# Side-chain swaps in a minibinder against SsgA

A tryptophan on a β-strand was the landmark of this site on SsgA, a sporulation and cell division protein from Actinomycetes. Around it lay hydrophobic strand residues, bordered by acidic side chains.

Target sequence: MDVFIKGNDRTRQAGATDGRERAVDNNAVHQNQFVYLSGCETPVLSRLTYAPSAPFTVALAFRVEPGEWVEWEFSRDLLITGLHAPAGIGDVRIRPDLSPSDDDVLVIELESPDGYAAVEINKGDVKAFVDATLTRVPLGYESDRLDIDAVITNLTTARP

Starting binder, a helical minibinder of 64 residues: SSYEKRKEIKESIEKIKEEYKNGEIDNKELFEKLKKIKKYMKKQNLTPRIKSFLYFMILKVERL

Predicted complex (target, then binder):
Amino acid sequence: MDVFIKGNDRTRQAGATDGRERAVDNNAVHQNQFVYLSGCETPVLSRLTYAPSAPFTVALAFRVEPGEWVEWEFSRDLLITGLHAPAGIGDVRIRPDLSPSDDDVLVIELESPDGYAAVEINKGDVKAFVDATLTRVPLGYESDRLDIDAVITNLTTARP
Amino acid sequence: SSYEKRKEIKESIEKIKEEYKNGEIDNKELFEKLKKIKKYMKKQNLTPRIKSFLYFMILKVERL
């Protein structure tokens, strides 16, 4: 529907040099940034990704080795809310770091039966990413971005 | 089982951490042992979440 440049989105990105570059990218938002594991001074390269074809979801990936990433998917709403207040009750939870002198940080908690980790990420980086995603798909317009002709007609009338 | 493999790898990482803290191995040996664990992990069919947590453990040990 809104993808007249079908099948070319990621291939048109082939020349991009880093993840913060999103100008002529088809529809996706990619942003690389360093994060810190709580209790660790070593920065970890991370990548935030948003595609309008999955308008409710963001991905946060961590580079664990050259050429090897591990990825977590969760609701965009968690990032949006987490910029200002604690968000999430499940395996991904996001909150501002309330330290008065260093309130430029968000804490992202990752938990499952297999373990727990907390990462610290720059709030400005998250805000920049969220703003870019909202330019692609504003709040309240997420259902209009789904493949309306295929996905919605194949599912119930309820929207994700 | 996948749980047994996760437990085995976690215990190996903890053992290496203790050997380093006790001075039984140096920095070079620490990184070599952790590299072997990472190679072993690649051969296992670990889910992305288990893999994430195990790599985070390794990264924290590499910073000791």

All structures and binding effects below came from computation, not from measurement. Each candidate was built on the best design so far, called the parent sequence, and compared with it. Every swap was in the binder, and target residues are identified as such.

## Candidate 1: R49→N

Checked R49→N in silico; it looked like a large binder downgrade. On helix 3, R49 had rested against target W72 and formed a salt bridge with target D91. The variant could not be placed reliably, perhaps because asparagine lacks both the reach and the charge for that pairing. R49 stayed.

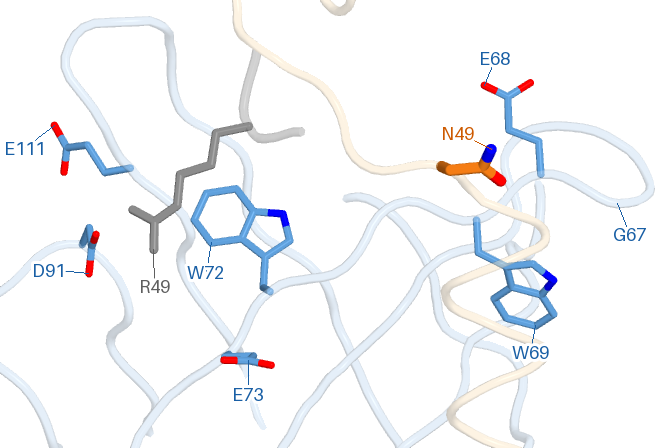
R49→N laid onto the parent's pose, with the old side chain gray, the new one orange and target residues, including W72 and D91, blue. These views use one predicted model apiece and draw its polar contacts as dashes; the text goes by what most predictions agree on, which may be fewer bonds.

## Candidate 2: I50→Q

Once I50→Q was introduced, the predicted interaction strengthened. On helix 3, isoleucine had offered only hydrocarbon to target D114. Glutamine kept the contact and added a hydrogen bond, plausibly a better match for an acidic loop residue. Although binder K60 lost touch with target L37, this became the parent sequence.

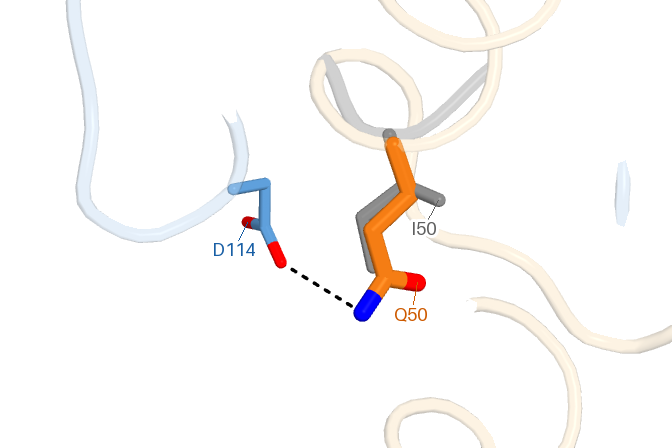
I50→Q beside target D114, with the old binder laid onto the new pose.

## Candidate 3: R63→D

Flagged R63→D: by prediction, probably far looser than the parent sequence. R63, near the end of helix 3, had leaned on target T42, and no dependable pose emerged with aspartate. That modest contact did not readily explain so large a drop. The swap was set aside.

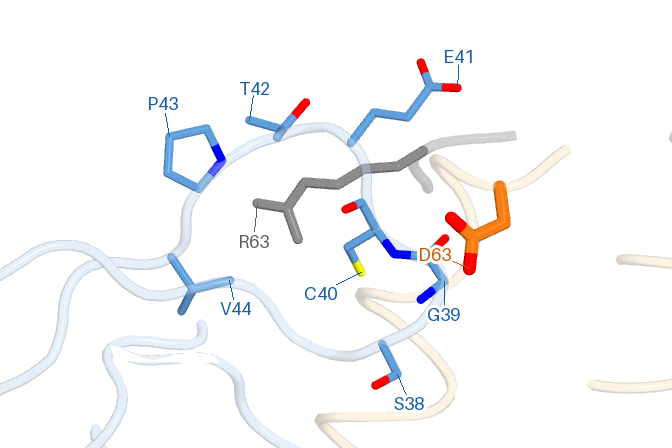
R63→D laid onto the parent's pose near target C40, E41 and T42.

## Candidate 4: R6→Y, S12→A and R63→D

It was R6→Y, S12→A and R63→D that went in together here, and predicted binding improved. On helix 1, Y6 traded arginine's salt bridge with target D114 for a hydrogen bond to that residue's backbone, while position 12 made no lasting target contact before or after. D63 now touched target C40 and hydrogen-bonded to target T42 and the backbone of E41 and T42, as suits a carboxylate facing a loop's amide groups. Binder F53 also reached target S112, and binder K60 regained target L37.

Since R63→D alone had fared badly, its effect appeared to depend on context, and no single swap could take the credit. All three were carried forward.

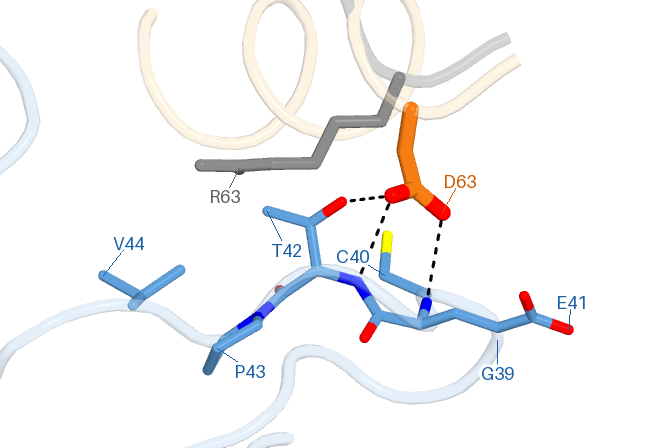
R63→D beside the target stretch from G39 to V44.

## Candidate 5: F56→R

Checked F56→R in silico; it looked like a severe downgrade. From the middle of helix 3, F56 had nestled among target L37, F62, V70, L110 and A117. Arginine gave no trustworthy pose, probably because burying a charge in so hydrophobic a patch is costly. F56 was retained.

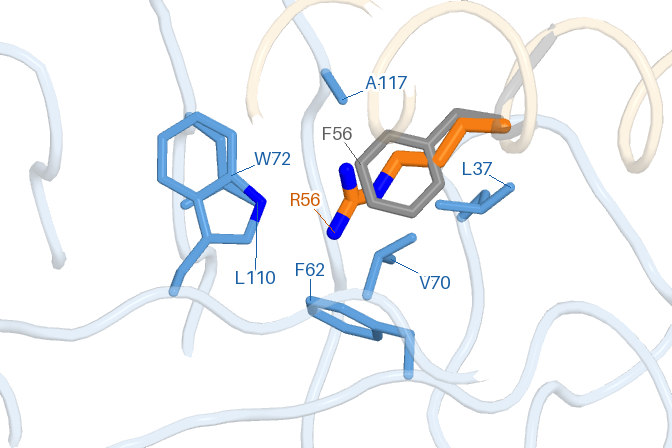
F56→R laid onto the parent's pose among target L37, F62, V70, L110 and A117.

## Candidate 6: N27→R

Once N27→R was introduced, the modelled interaction strengthened. Neither side chain at this helix 2 position held a steady contact with the target. Elsewhere, binder Y55 gained a hydrogen bond to target E65, but the contacts did not show how the swap brought that about. This became the parent sequence.

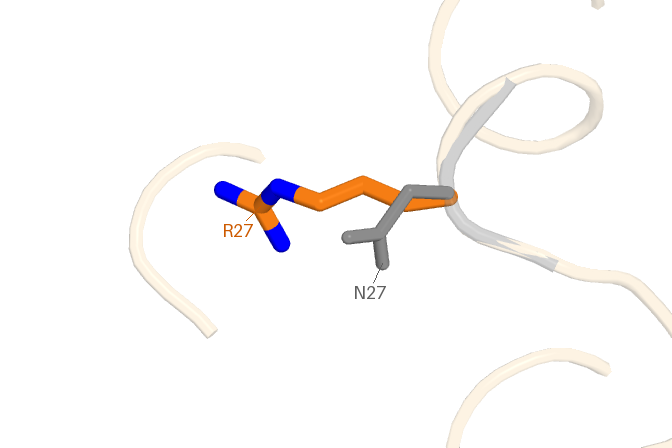
N27→R with the old binder laid onto the new pose and no target residue near enough to draw.

## Candidate 7: R49→N, L59→H and D63→Q

Flagged R49→N, L59→H and D63→Q: expected to be far looser than the parent sequence. Along helix 3, R49 had paired with target D91, L59 had covered target L37 and V64, and D63 had bonded to the target loop at E41 and T42. No reliable pose remained. The damage could not be apportioned, though R49→N had already been costly alone. None was kept.

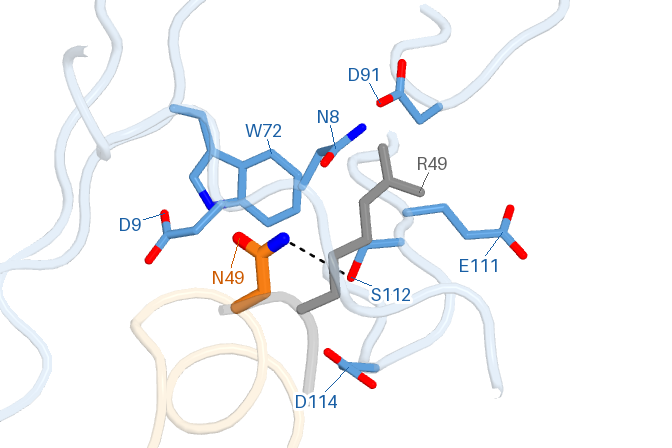
R49→N near target W72, D91, E111 and D114.

## Candidate 8: Y55→M

For Y55→M, computed binding worsened sharply. On helix 3, Y55 had lain across target V64, E65 and E68, hydrogen-bonding to E65. Methionine kept only the contact with V64, suggesting that the broad ring and its hydroxyl suited this partly acidic edge. A new salt bridge from binder K42 to target E68 did not compensate, and Y55 stayed.

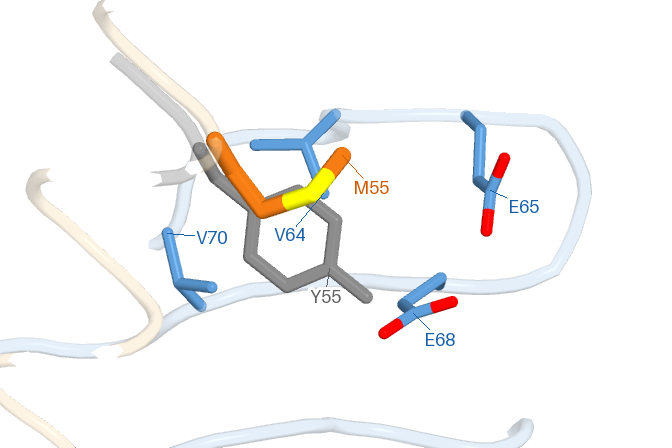
Y55→M beside target V64, E65, E68 and V70.

## Candidate 9: R49→N, Y55→K and F56→G

Checked R49→N, Y55→K and F56→G in silico; together they looked like a major downgrade. Helix 3 gave up its partner for target D91, the ring beside target E65 and the ring in the hydrophobic patch. The binder's placement became uncertain, and any of these losses could have contributed. The parent sequence stood.

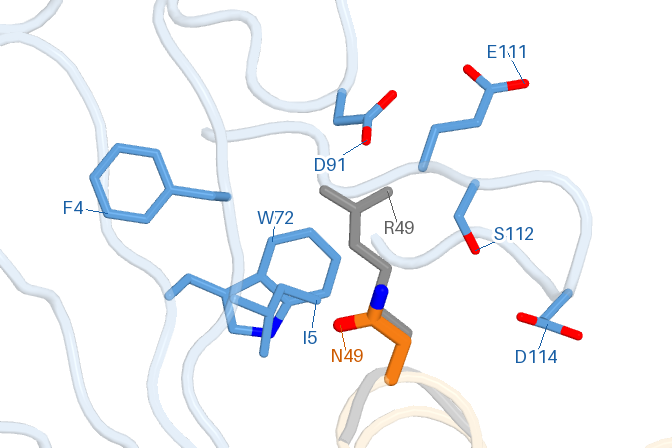
R49→N laid onto the parent's pose near target W72, D91 and D114.

## Candidate 10: K51→R

Once K51→R was introduced, the predicted interaction weakened. K51, on helix 3, had met target E68 and V70 in the starting design but had no persistent partner in the parent sequence. Arginine kept the charge and found no partner either, so the contacts left the decline unexplained. Lysine stayed.

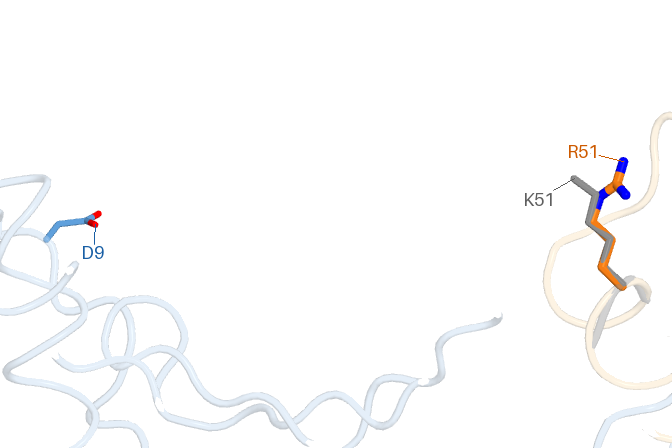
K51→R with target D9.

## Candidate 11: S52→L

Flagged S52→L: modelled as much looser than the parent sequence. This small helix 3 residue had fitted against target V70 and W72, hydrogen-bonding to the tryptophan. Leucine additionally reached target F62 and V64 but lost that bond. Binder Y55 also lost its bond to target E65 and contact with E68, while binder F56 left target V70. The added bulk seemed to displace its neighbours, and the swap was dropped.

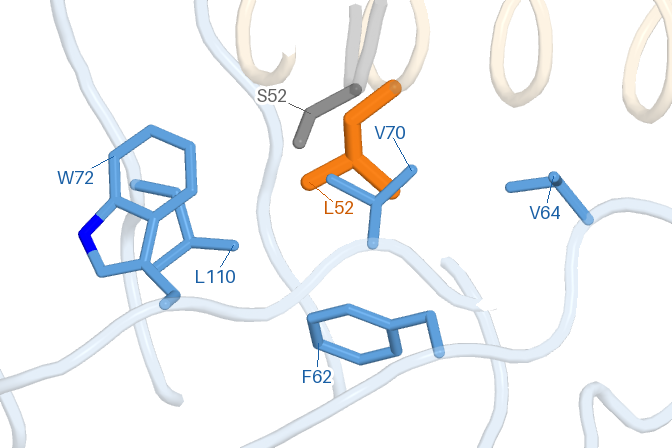
S52→L among target F62, V64, V70 and W72.

## Candidate 12: S52→L, K60→F and D63→S

It was S52→L, K60→F and D63→S, all on helix 3, that came next, and predicted binding worsened greatly. L52 again lacked the bond to target W72, with the same losses at binder Y55 and F56, although F56 picked up target V119. F60 kept lysine's contact with target L37 but not C40. S63 only grazed target C40, without aspartate's hydrogen bonds. S52→L alone might have sufficed for the drop, leaving the other swaps' cost unknown. None was carried forward.

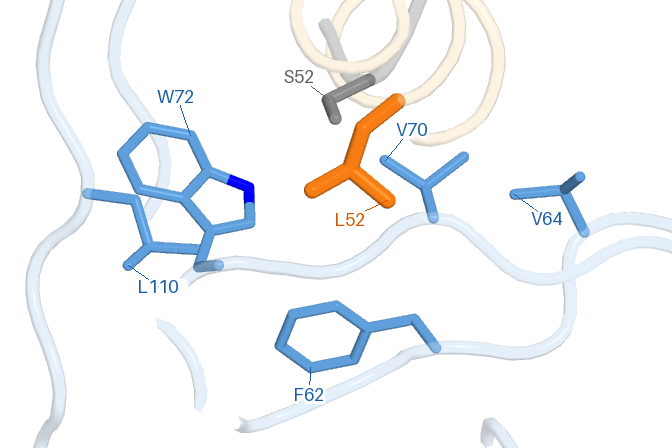
S52→L with target F62, V70, W72 and L110.

## Candidate 13: K38→H

Checked K38→H in silico; it looked like a steep downgrade. K38, on helix 2, had only brushed target E65 in the parent sequence, yet histidine left no credible pose. Losing positive charge near an acidic edge may have mattered, but so faint a contact hardly explained the result. K38 stayed.

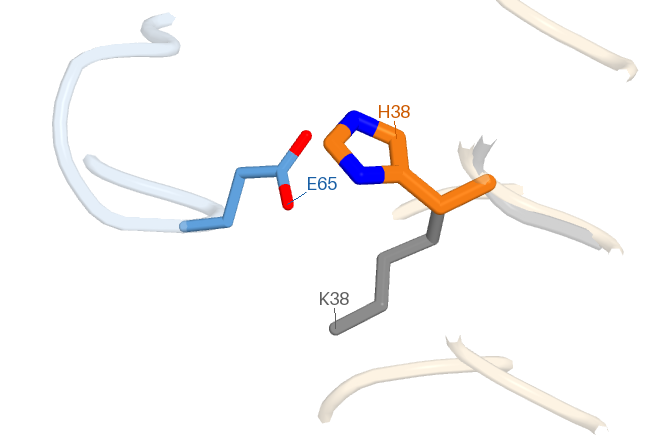
K38→H laid onto the parent's pose beside target E65.

## Candidate 14: L59→G

Once L59→G was introduced, the computed interaction weakened greatly. L59 had covered target L37 and V64, and the variant could not be positioned with confidence. Glycine offers no hydrophobic side chain and may also have destabilised helix 3. Leucine was retained.

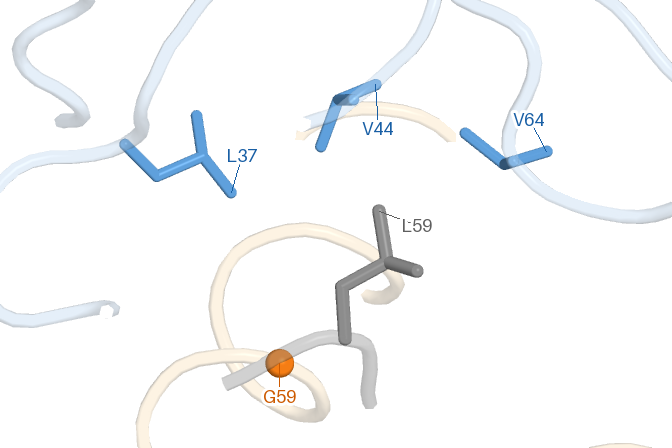
L59→G near target L37, V44 and V64.

## Candidate 15: D63→E

Flagged D63→E: predicted to be far looser than the parent sequence. At the end of helix 3, glutamate preserved the charge, the contact with target C40 and the hydrogen bonds to target E41 and T42, and also pressed against E41. The contacts therefore did not explain the loss, though a longer, more flexible side chain may cost more to hold in place. D63 stayed.

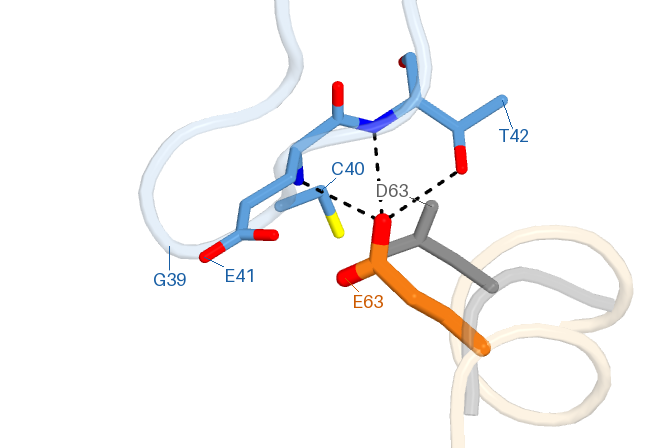
D63→E beside target G39, C40, E41 and T42.

## Candidate 16: F53→S

For F53→S, modelled binding worsened sharply. On helix 3, F53 had spanned target W72, L110, E111 and the stretch from D114 to A117. Serine touched only target D114, bonding to its backbone, which apparently could not replace the ring's broad packing. Binder Q50 also lost its bond to target D114, and binder F56 its contact with target V70. F53 was kept.

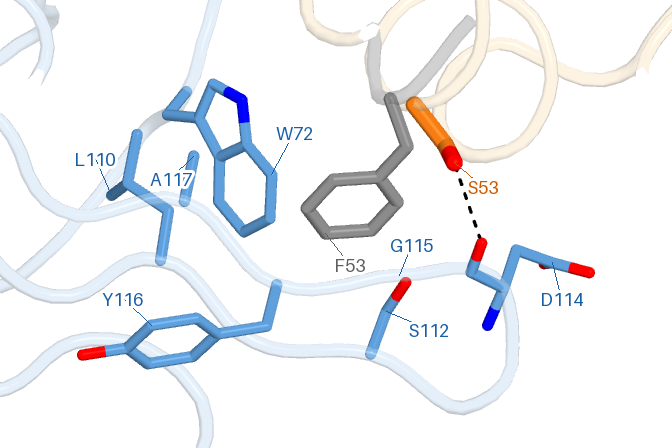
F53→S among target W72, L110, D114, Y116 and A117.

## The resulting design

The best design overall was candidate 6, carrying R6→Y, S12→A, N27→R, I50→Q and R63→D. It was predicted to bind far better than the start, with a confidently modelled interface.

Final sequence: SSYEKYKEIKEAIEKIKEEYKNGEIDRKELFEKLKKIKKYMKKQNLTPRQKSFLYFMILKVEDL

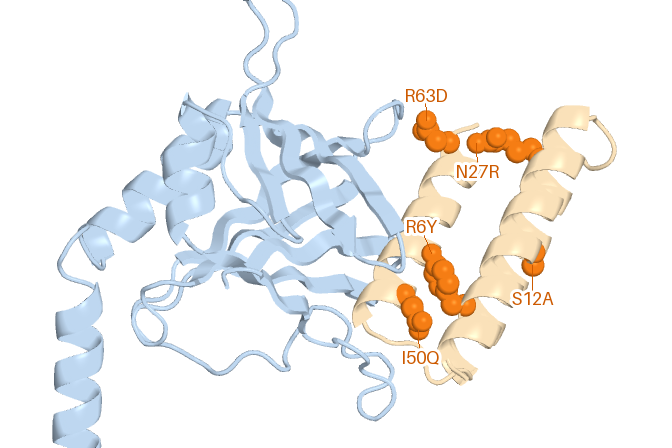
The whole final complex, with the target pale blue, the binder pale orange and side chains that differ from the start as orange spheres.

## What the predictions favored against SsgA

Binder helix 3 carried most of the interface. At its centre, the predictions favored large hydrophobic side chains: F53 beside target W72, F56 in the patch around target F62 and L110, and L59 over target L37 and V64. Among them, they preferred a small hydrogen-bonding S52 against target W72.

At the rim, they favored polar partners for the target's acids: binder R49 for D91, Q50 for D114, and the aromatic Y55 for E65, with which binder K42 also formed a salt bridge. Binder D63 at the target's C40 to T42 loop and binder Y6 at target D114 were supported only as a set with S12→A. Binder R27, K38 and K51 were preferred for reasons the contacts left unclear.

The changes to avoid, by these predictions, were shrinking the hydrophobic anchors, putting charge at position 56, adding bulk at 52, removing the charge at 49 or the tyrosine at 55, and lengthening D63 once it had engaged the loop.